Researcher: A proline near the start of one target helix stands out, with binder side chains gathered around its ring. The target is an RHIM domain-containing protein from Actinomycetes, possibly just one domain of it, and the binder is a 73-residue minibinder.

Target sequence: MPEPILTAVATALATKAATGLYDLVKRKFSGNNKATAELEAATPDNPATVTALAERLDEASRQDPEFGAALRTEFEVHQEARSGGVTNHVGTVAEGAKVVQLRDVQGNISL

Starting binder: SLKEEIREIIEELTTLIELYINLAIQIREAKASGGSPEKLEQLIELKRVTQQLIKITIEELIAVIAEADDNHN

Modelled complex:
């Protein structure tokens, strides 16, 4: 069974709203027609397509740990963007907090 | 725009809710039919994850609406 984080990635991909995450996976699956088809087929209408994508991501992450790390990073970026930049990682509070606070205050900097 | 940001969040939330409803239906059907325990466990895990994402998305929507309300007055 896939790790919970990869299940969350697959769910986010099925929404089509996580464009940065989607582009990362699409580039990784480039040249693999079956994997690309599984990515494109993931839909809320059929949860089995979402679990199939999660299993594919798990297999790819096990074969390529750097891809797995990139997936987790992009998912965290997506989640942080959803919360409006307010949710901070403990390890980046000193650095990330200033960037997030400037975005919240000025809004226009993020052009 | 703020209006467009709200629209995008609502569209994503709608998709997550659709998935959640389909999962609830499929889990009930799998329990009734005595299907594969492994498949049932996958559906339950996906439902838990989807619920967490719905909660996060609702919180974002509330925060964005609250910001718009403050700026309008």
């Amino acid at each position: 069974m896939p790790e919970p984080i990869l299940t969350a990635v697959a769910t986010a991909l099925a929404t089509k709203a996580a464009t940065g995450l989607y582009d990362l996976v699409k580039r990784k699956f480039s040249g693999n027609n079956k994997a690309t088809a599984e990515l494109e087929a993931a839909t809320p209408d059929n949860p089995a397509t979402v679990t199939a994508l999660a299993e594919r991501l798990d297999e790819a992450s096990r074969q390529d740990p750097e891809f797995g790390a990139a997936l987790r990073t992009e998912f965290e970026v997506h989640q942080e963007a959803r919360s409006g930049g307010v949710t901070n990682h403990v390890g980046t509070v000193a650095e990330g907090a200033k960037v997030v606070q400037l975005r919240d205050v000025q809004g226009n900097i993020s052009l | 725009s703020l209006k467009e940001e709200i629209r995008e969040i609502i569209e994503e939330l709608t998709t997550l809710i659709e998935l959640y409803i389909n999962l609830a239906i499929q889990i009930r059907e799998a329990k009734a039919s005595g299907g594969s325990p492994e498949k049932l466990e996958q559906l339950i895990e996906l439902k838990r994850v989807t619920q967490q994402l719905i909660k996060i998305t609702i919180e974002e929507l509330i925060a964005v609406i609250a910001e718009a309300d403050d700026n309008h007055n």

Modeller: That proline is target Pro47, and the binder meets the site with two helices. Every structure and binding verdict here comes from computation, not experiment. Each candidate is compared with the working design, the best so far, and its mutations are kept only if it ranks higher.

Researcher: Which is predicted to bind more tightly, the starting design or a candidate with Glu12Leu and Leu23Glu?

Modeller: The starting design. In helix 1, binder Glu12 forms a salt bridge with target Arg82 and a hydrogen bond with His78, while binder Leu23 rests on target Pro47. Leucine cannot make those polar bonds, and glutamate brings charge to a nonpolar ring. The candidate has no reliable placement, and either mutation could be responsible.

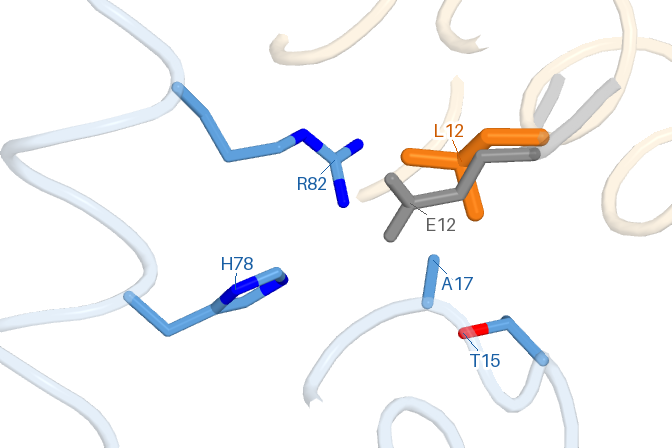
Glu12Leu near target Thr15, Ala17, His78 and Arg82, with the old side chain gray, the new one orange and target residues blue. Only one of the repeated predictions is pictured each time, with dashes for its possible hydrogen bonds; a bond that most other predictions lack is treated as absent in the text.

Researcher: Where does Val49Tyr rank in predicted binding?

Modeller: Below the working design. Binder Val49, in helix 2, sits against target Thr7 and Ala8. With tyrosine the docking becomes uncertain, perhaps because a spot that suits valine has little room for an aromatic ring.

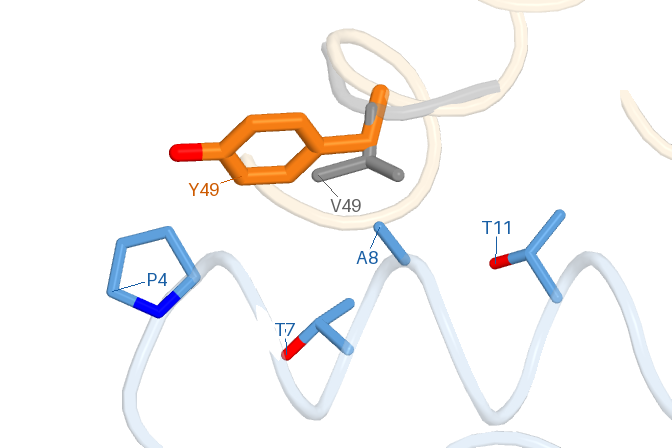
Val49Tyr beside target Pro4, Thr7, Ala8 and Thr11.

Researcher: Do Leu16Ser and Glu60Asp together improve predicted binding?

Modeller: No, they weaken it. Binder Leu16 covers target Thr15, and binder Glu60 lies along target Arg82 and Ser83. Serine offers less nonpolar surface, and aspartate keeps the charge but shortens the reach. No dependable complex emerges, and the two effects cannot be separated.

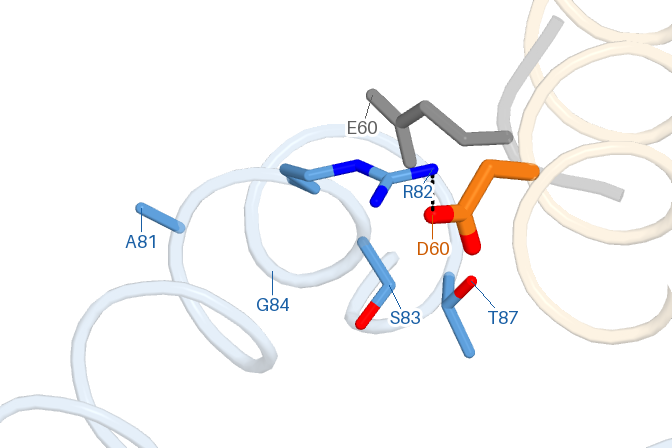
Glu60Asp with target Ala81, Arg82 and Ser83.

Researcher: Following Leu19Phe and Asn22Tyr, how is the binder expected to compare?

Modeller: It binds worse in the prediction. Binder Leu19 touches target Pro44 and Pro47, while binder Asn22 hydrogen-bonds to the Pro44 backbone and also meets Pro47. Aromatic rings often pair well with proline, but these may crowd the site or give up the hydrogen bond. Their placement is too uncertain to tell.

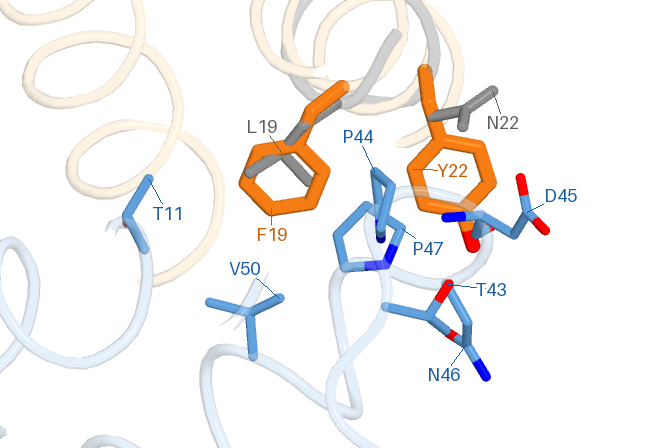
Leu19Phe and Asn22Tyr around target Pro44, Asp45, Asn46 and Pro47.

Researcher: Between the working design and a candidate with Glu12Ile and Val49Leu, which has the tighter modelled binding?

Modeller: The working design. Isoleucine cannot keep binder Glu12's bonds to target Arg82 and His78, and leucine adds length where binder Val49 meets target Thr7 and Ala8. The candidate finds no convincing fit. Both replacements of Glu12 come with another mutation, so its own importance remains an inference.

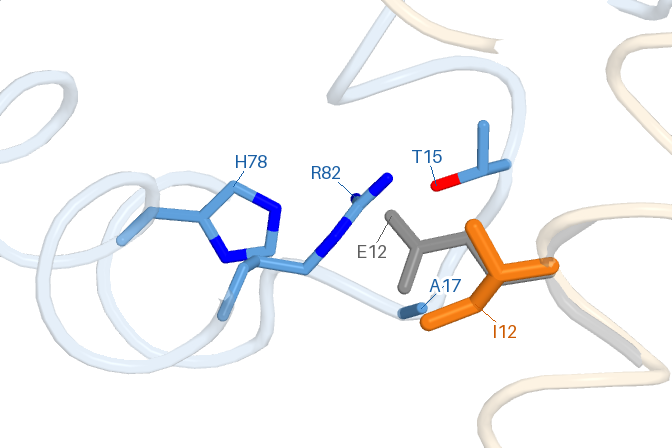
Glu12Ile among target Thr15, Ala17, His78 and Arg82.

Researcher: How does the prediction rank Glu41Asp?

Modeller: Level with the working design. Binder Glu41, in helix 2, leans on target Met1, and the shorter aspartate only grazes it. That contact seems to contribute little, and Glu41 stays.

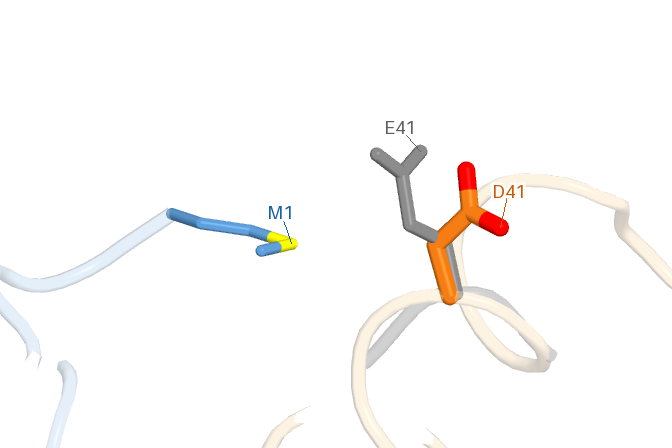
Glu41Asp next to target Met1.

Researcher: Is binding expected to improve with Leu19Asn and Glu45Leu?

Modeller: No, it is expected to worsen. Asparagine puts a small polar group where binder Leu19 covers target Pro44 and Pro47. Leucine replaces binder Glu45, which only brushes target Pro4 and Thr7. Losing the proline contacts is a plausible cause, but the mutations are made together and the candidate's position is unresolved.

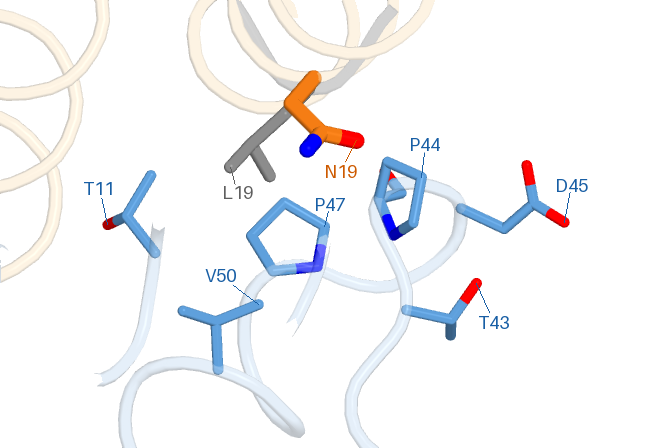
Leu19Asn near target Pro44, Pro47 and Val50.

Researcher: With Leu19Lys alone, what happens to predicted binding?

Modeller: It gets worse. Lysine brings a flexible, charged side chain to target Pro44 and Pro47, and no trustworthy arrangement results. This isolates binder position 19. Together with the phenylalanine and asparagine candidates, it suggests a preference for a medium-sized aliphatic side chain.

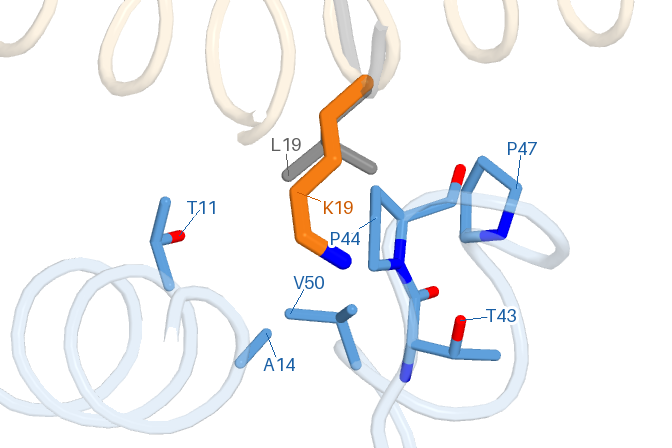
Leu19Lys near target Thr11, Pro44, Pro47 and Val50.

Researcher: Which is modelled as the tighter binder, Gln42Met or the working design?

Modeller: The Gln42Met candidate. Binder Gln42, in helix 2, hydrogen-bonds to target Glu55. Methionine gives up that bond but lies against target Pro2, Thr51 and Glu55. An exposed hydrogen bond competes with water, so broader contact from a flexible nonpolar chain is probably worth more here. Met42 joins the working design.

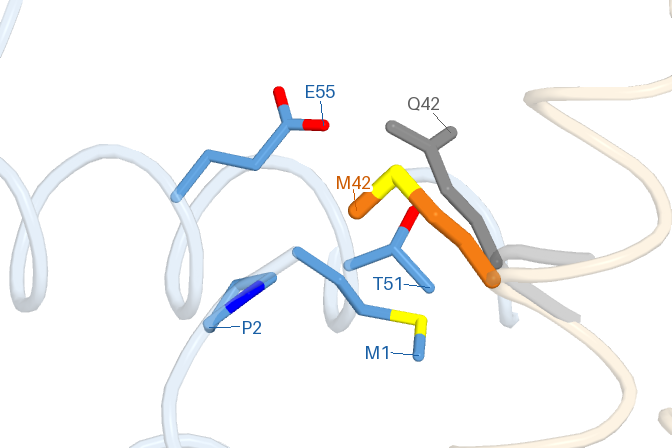
Gln42Met with target Met1, Pro2, Thr51 and Glu55.

Researcher: Where does Asn22Leu fall in predicted binding against that design?

Modeller: Far below it. Leucine is close to asparagine in size, but it cannot donate binder Asn22's hydrogen bond to the backbone of target Pro44. The docking is no longer credible. That bond probably helps locate helix 1 against the target loop, which also fits the earlier tyrosine candidate.

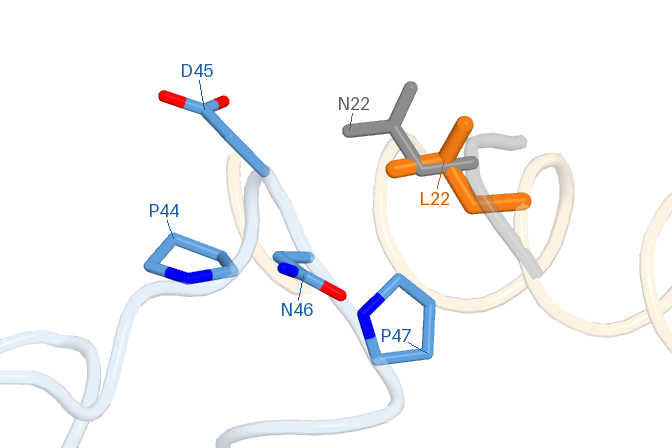
Asn22Leu beside target Pro44, Asp45, Asn46 and Pro47.

Researcher: Does Asp69Ile improve the computed binding?

Modeller: No, it is roughly neutral. Binder position 69 is near the end of helix 2, and neither aspartate nor isoleucine keeps in contact with the target. The added nonpolar surface has no partner there, and Asp69 stays.

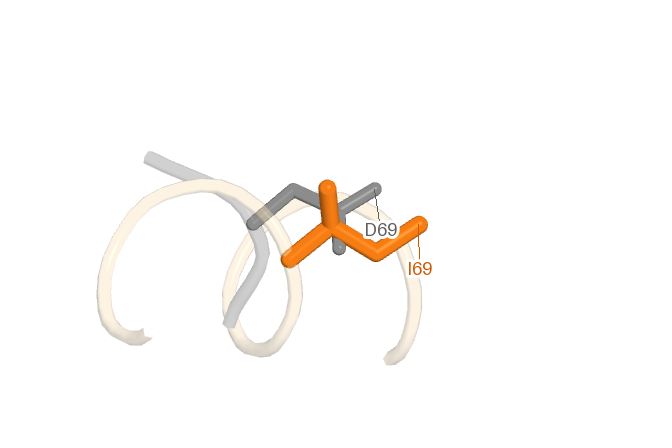
Asp69Ile, with no target residue close enough to be drawn.

Researcher: After Val49Arg, how does predicted binding compare?

Modeller: It is much worse. A long, charged arginine replaces the compact binder valine against target Thr7 and Ala8, and the complex cannot be placed with confidence. Tyrosine, leucine and arginine all exceed valine in size, so limited space is a reasonable reading, though leucine never appears alone. Charge may add to arginine's cost.

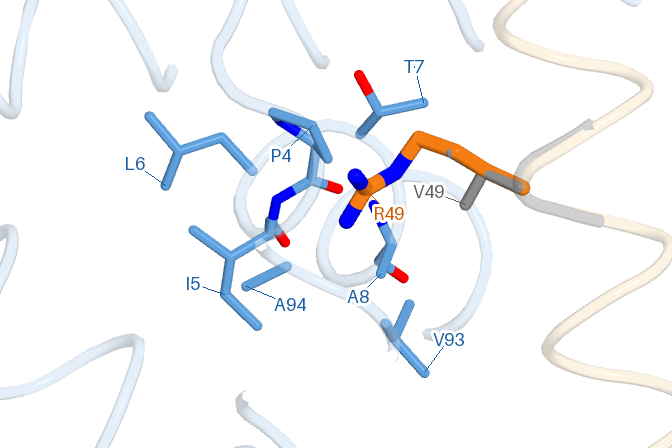
Val49Arg near target Pro4, Thr7 and Ala8.

Researcher: Take Thr15Pro in the binder. Which is predicted to bind more tightly, this candidate or the working design?

Modeller: The candidate, by a large margin. Binder Thr15, in helix 1, touches target Thr15 and Pro44, whereas the proline keeps only the contact with target Thr15. The contacts do not explain the gain. Proline lacks a backbone NH and often bends a helix, so it might change how helix 1 sits, but that is speculation. Pro15 is carried forward with Met42.

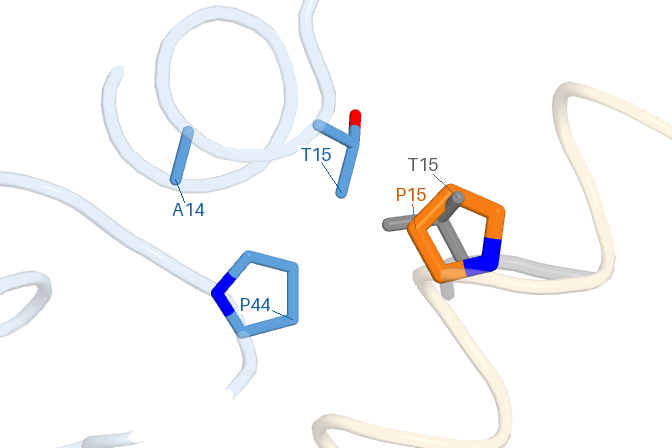
Binder Thr15Pro facing target Ala14, Thr15 and Pro44.

Researcher: How does Glu41Asp rank in predicted binding on this new background?

Modeller: Level with the working design. Once more, shortening binder Glu41 leaves only a faint touch on target Met1. The binder shifts on the target this time, with no clear advantage, so Glu41 remains.

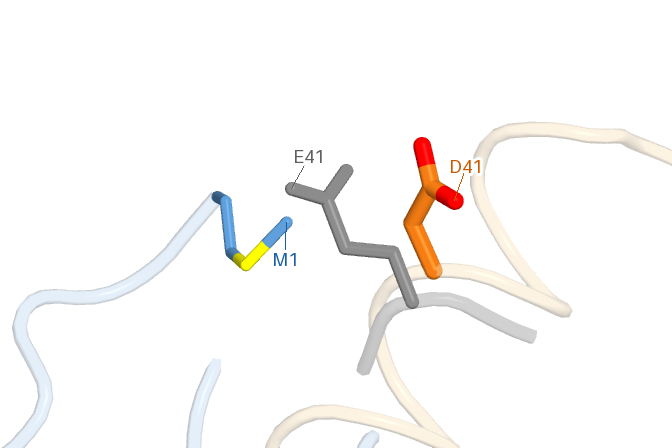
Glu41Asp alongside target Met1.

Researcher: Do Leu23Tyr and Glu41Arg improve modelled binding?

Modeller: No, they make it far worse. Tyrosine enlarges binder Leu23 where it meets target Pro47, and arginine reverses binder Glu41's charge beside target Met1. The binding geometry is left in doubt. Crowding at Pro47 is plausible, but tolerance of aspartate at position 41 does not clear arginine.

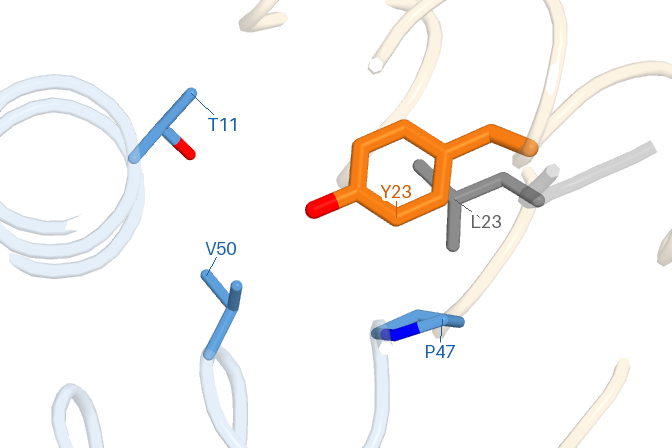
Leu23Tyr near target Thr11, Pro47 and Val50.

Researcher: Following Glu67His, how is the binder expected to fare?

Modeller: It binds comparably in the prediction. Binder position 67 lies toward the end of helix 2, where neither glutamate nor histidine makes a lasting target contact. Removing the negative charge seems to matter little, and Glu67 is retained.

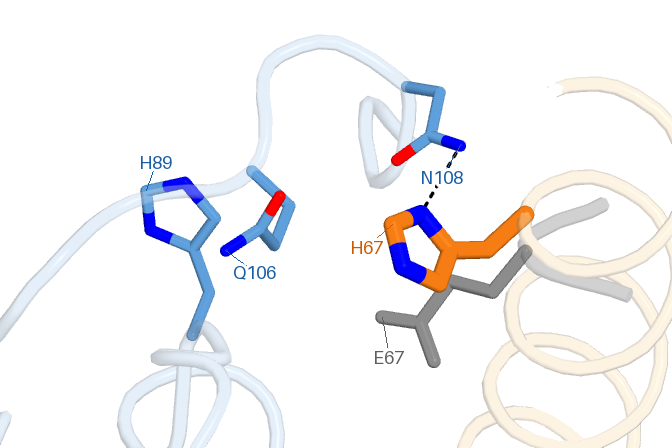
Glu67His with target His89, Gln106 and Asn108.

Researcher: Of Leu43Ser and the working design, which has the stronger predicted binding?

Modeller: The working design. Binder Leu43, in helix 2, rests against target Pro47, and the small, polar serine loses that contact. Binder Leu19 gains contact with target Val50, and binder Met42 with target Met1, but these apparently do not make up for less cover on the proline.

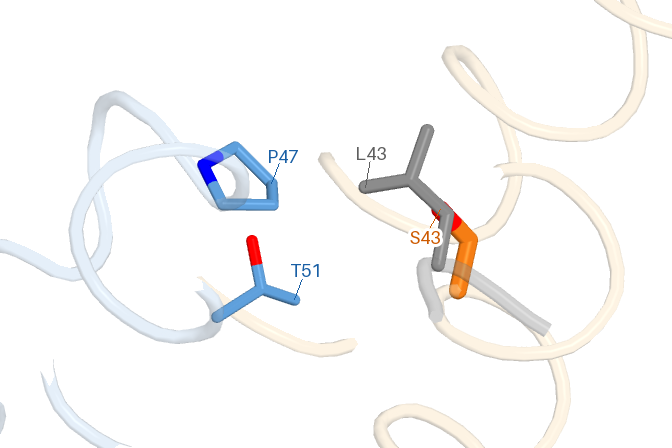
Leu43Ser beside target Pro47 and Thr51.

Researcher: Where does the prediction place Glu5Arg with Glu45Gln?

Modeller: Above the working design. Binder Glu5 has no persistent target contact, whereas arginine reaches from helix 1 to hydrogen-bond with the backbone of target Arg82. Binder Glu45 by now touches target Met1. Glutamine keeps that contact and adds hydrogen bonds to target Thr7 and the Pro2 backbone. Both new side chains can donate to a backbone carbonyl, which glutamate normally cannot. The binder also shifts, and neither mutation can take sole credit. Both are kept.

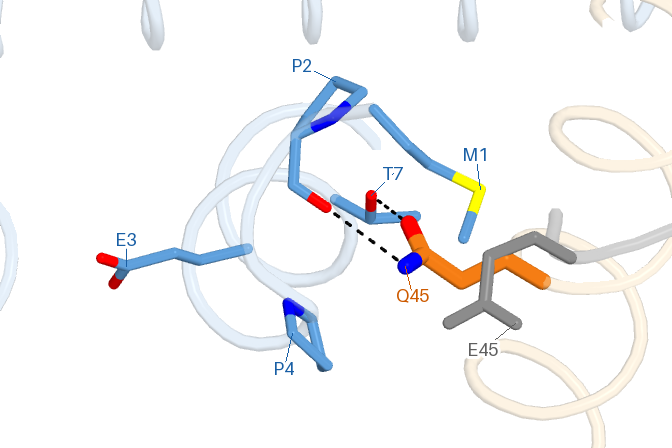
Glu45Gln with target Met1, Pro2, Pro4 and Thr7.

Researcher: Does Glu18Lys improve predicted binding?

Modeller: No, it is about neutral. Binder Glu18, in helix 1, touches target Pro44 and sits near the like charge of target Asp45. Lysine keeps the proline contact and forms a salt bridge with Asp45. Water may screen both the repulsion and the attraction, leaving little net difference. Glu18 stays.

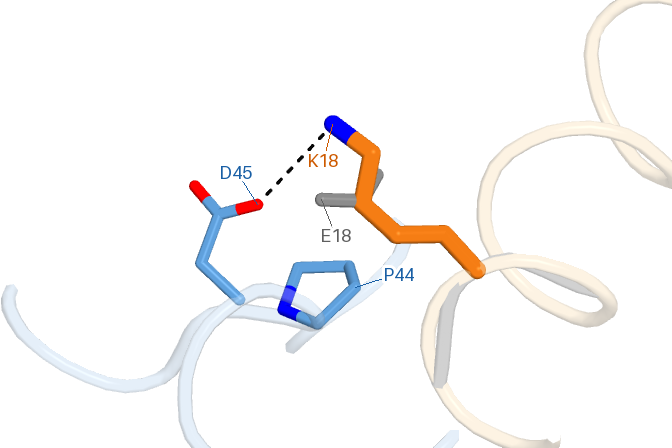
Glu18Lys next to target Pro44 and Asp45.

Researcher: Which design is best overall?

Modeller: The one carrying Glu5Arg, Thr15Pro, Gln42Met and Glu45Gln. It is predicted to bind far better than the start, with a confidently modelled interface.

Final binder: SLKERIREIIEELTPLIELYINLAIQIREAKASGGSPEKLEMLIQLKRVTQQLIKITIEELIAVIAEADDNHN

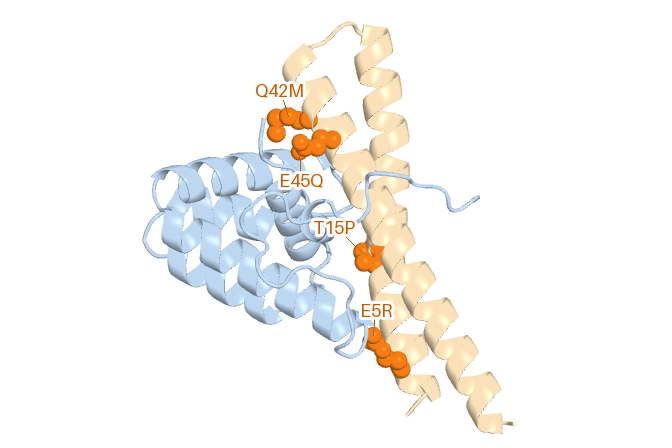
The whole final complex, with the target pale blue, the binder pale orange and side chains that differ from the start as orange spheres.

Researcher: What does this target want from a binder?

Modeller: The predictions favor aliphatic cover around target Pro47, supplied by binder Leu19, Leu23, Leu43 and Leu46, with Asn22 donating a hydrogen bond to the target Pro44 backbone. Single mutations support Leu19, Asn22 and Leu43 most directly. They also favor compact Val49 against target Thr7 and Ala8, flexible Met42 across target Pro2, Thr51 and Glu55, and binder Pro15, whose advantage is unexplained and may not transfer to other helices.

Toward the edges, the predictions favor the donors Arg5 and Gln45 as a pair, reaching the target backbone at Arg82 and Pro2. Binder Glu12 and Glu60 form salt bridges with target Arg82 and look worth keeping, though neither is changed alone. The changes tried at binder positions 18, 67 and 69 offer little. What the predictions disfavor is charge at position 19, a larger side chain at 49, a small polar one at 43, and loss of the hydrogen bond from Asn22.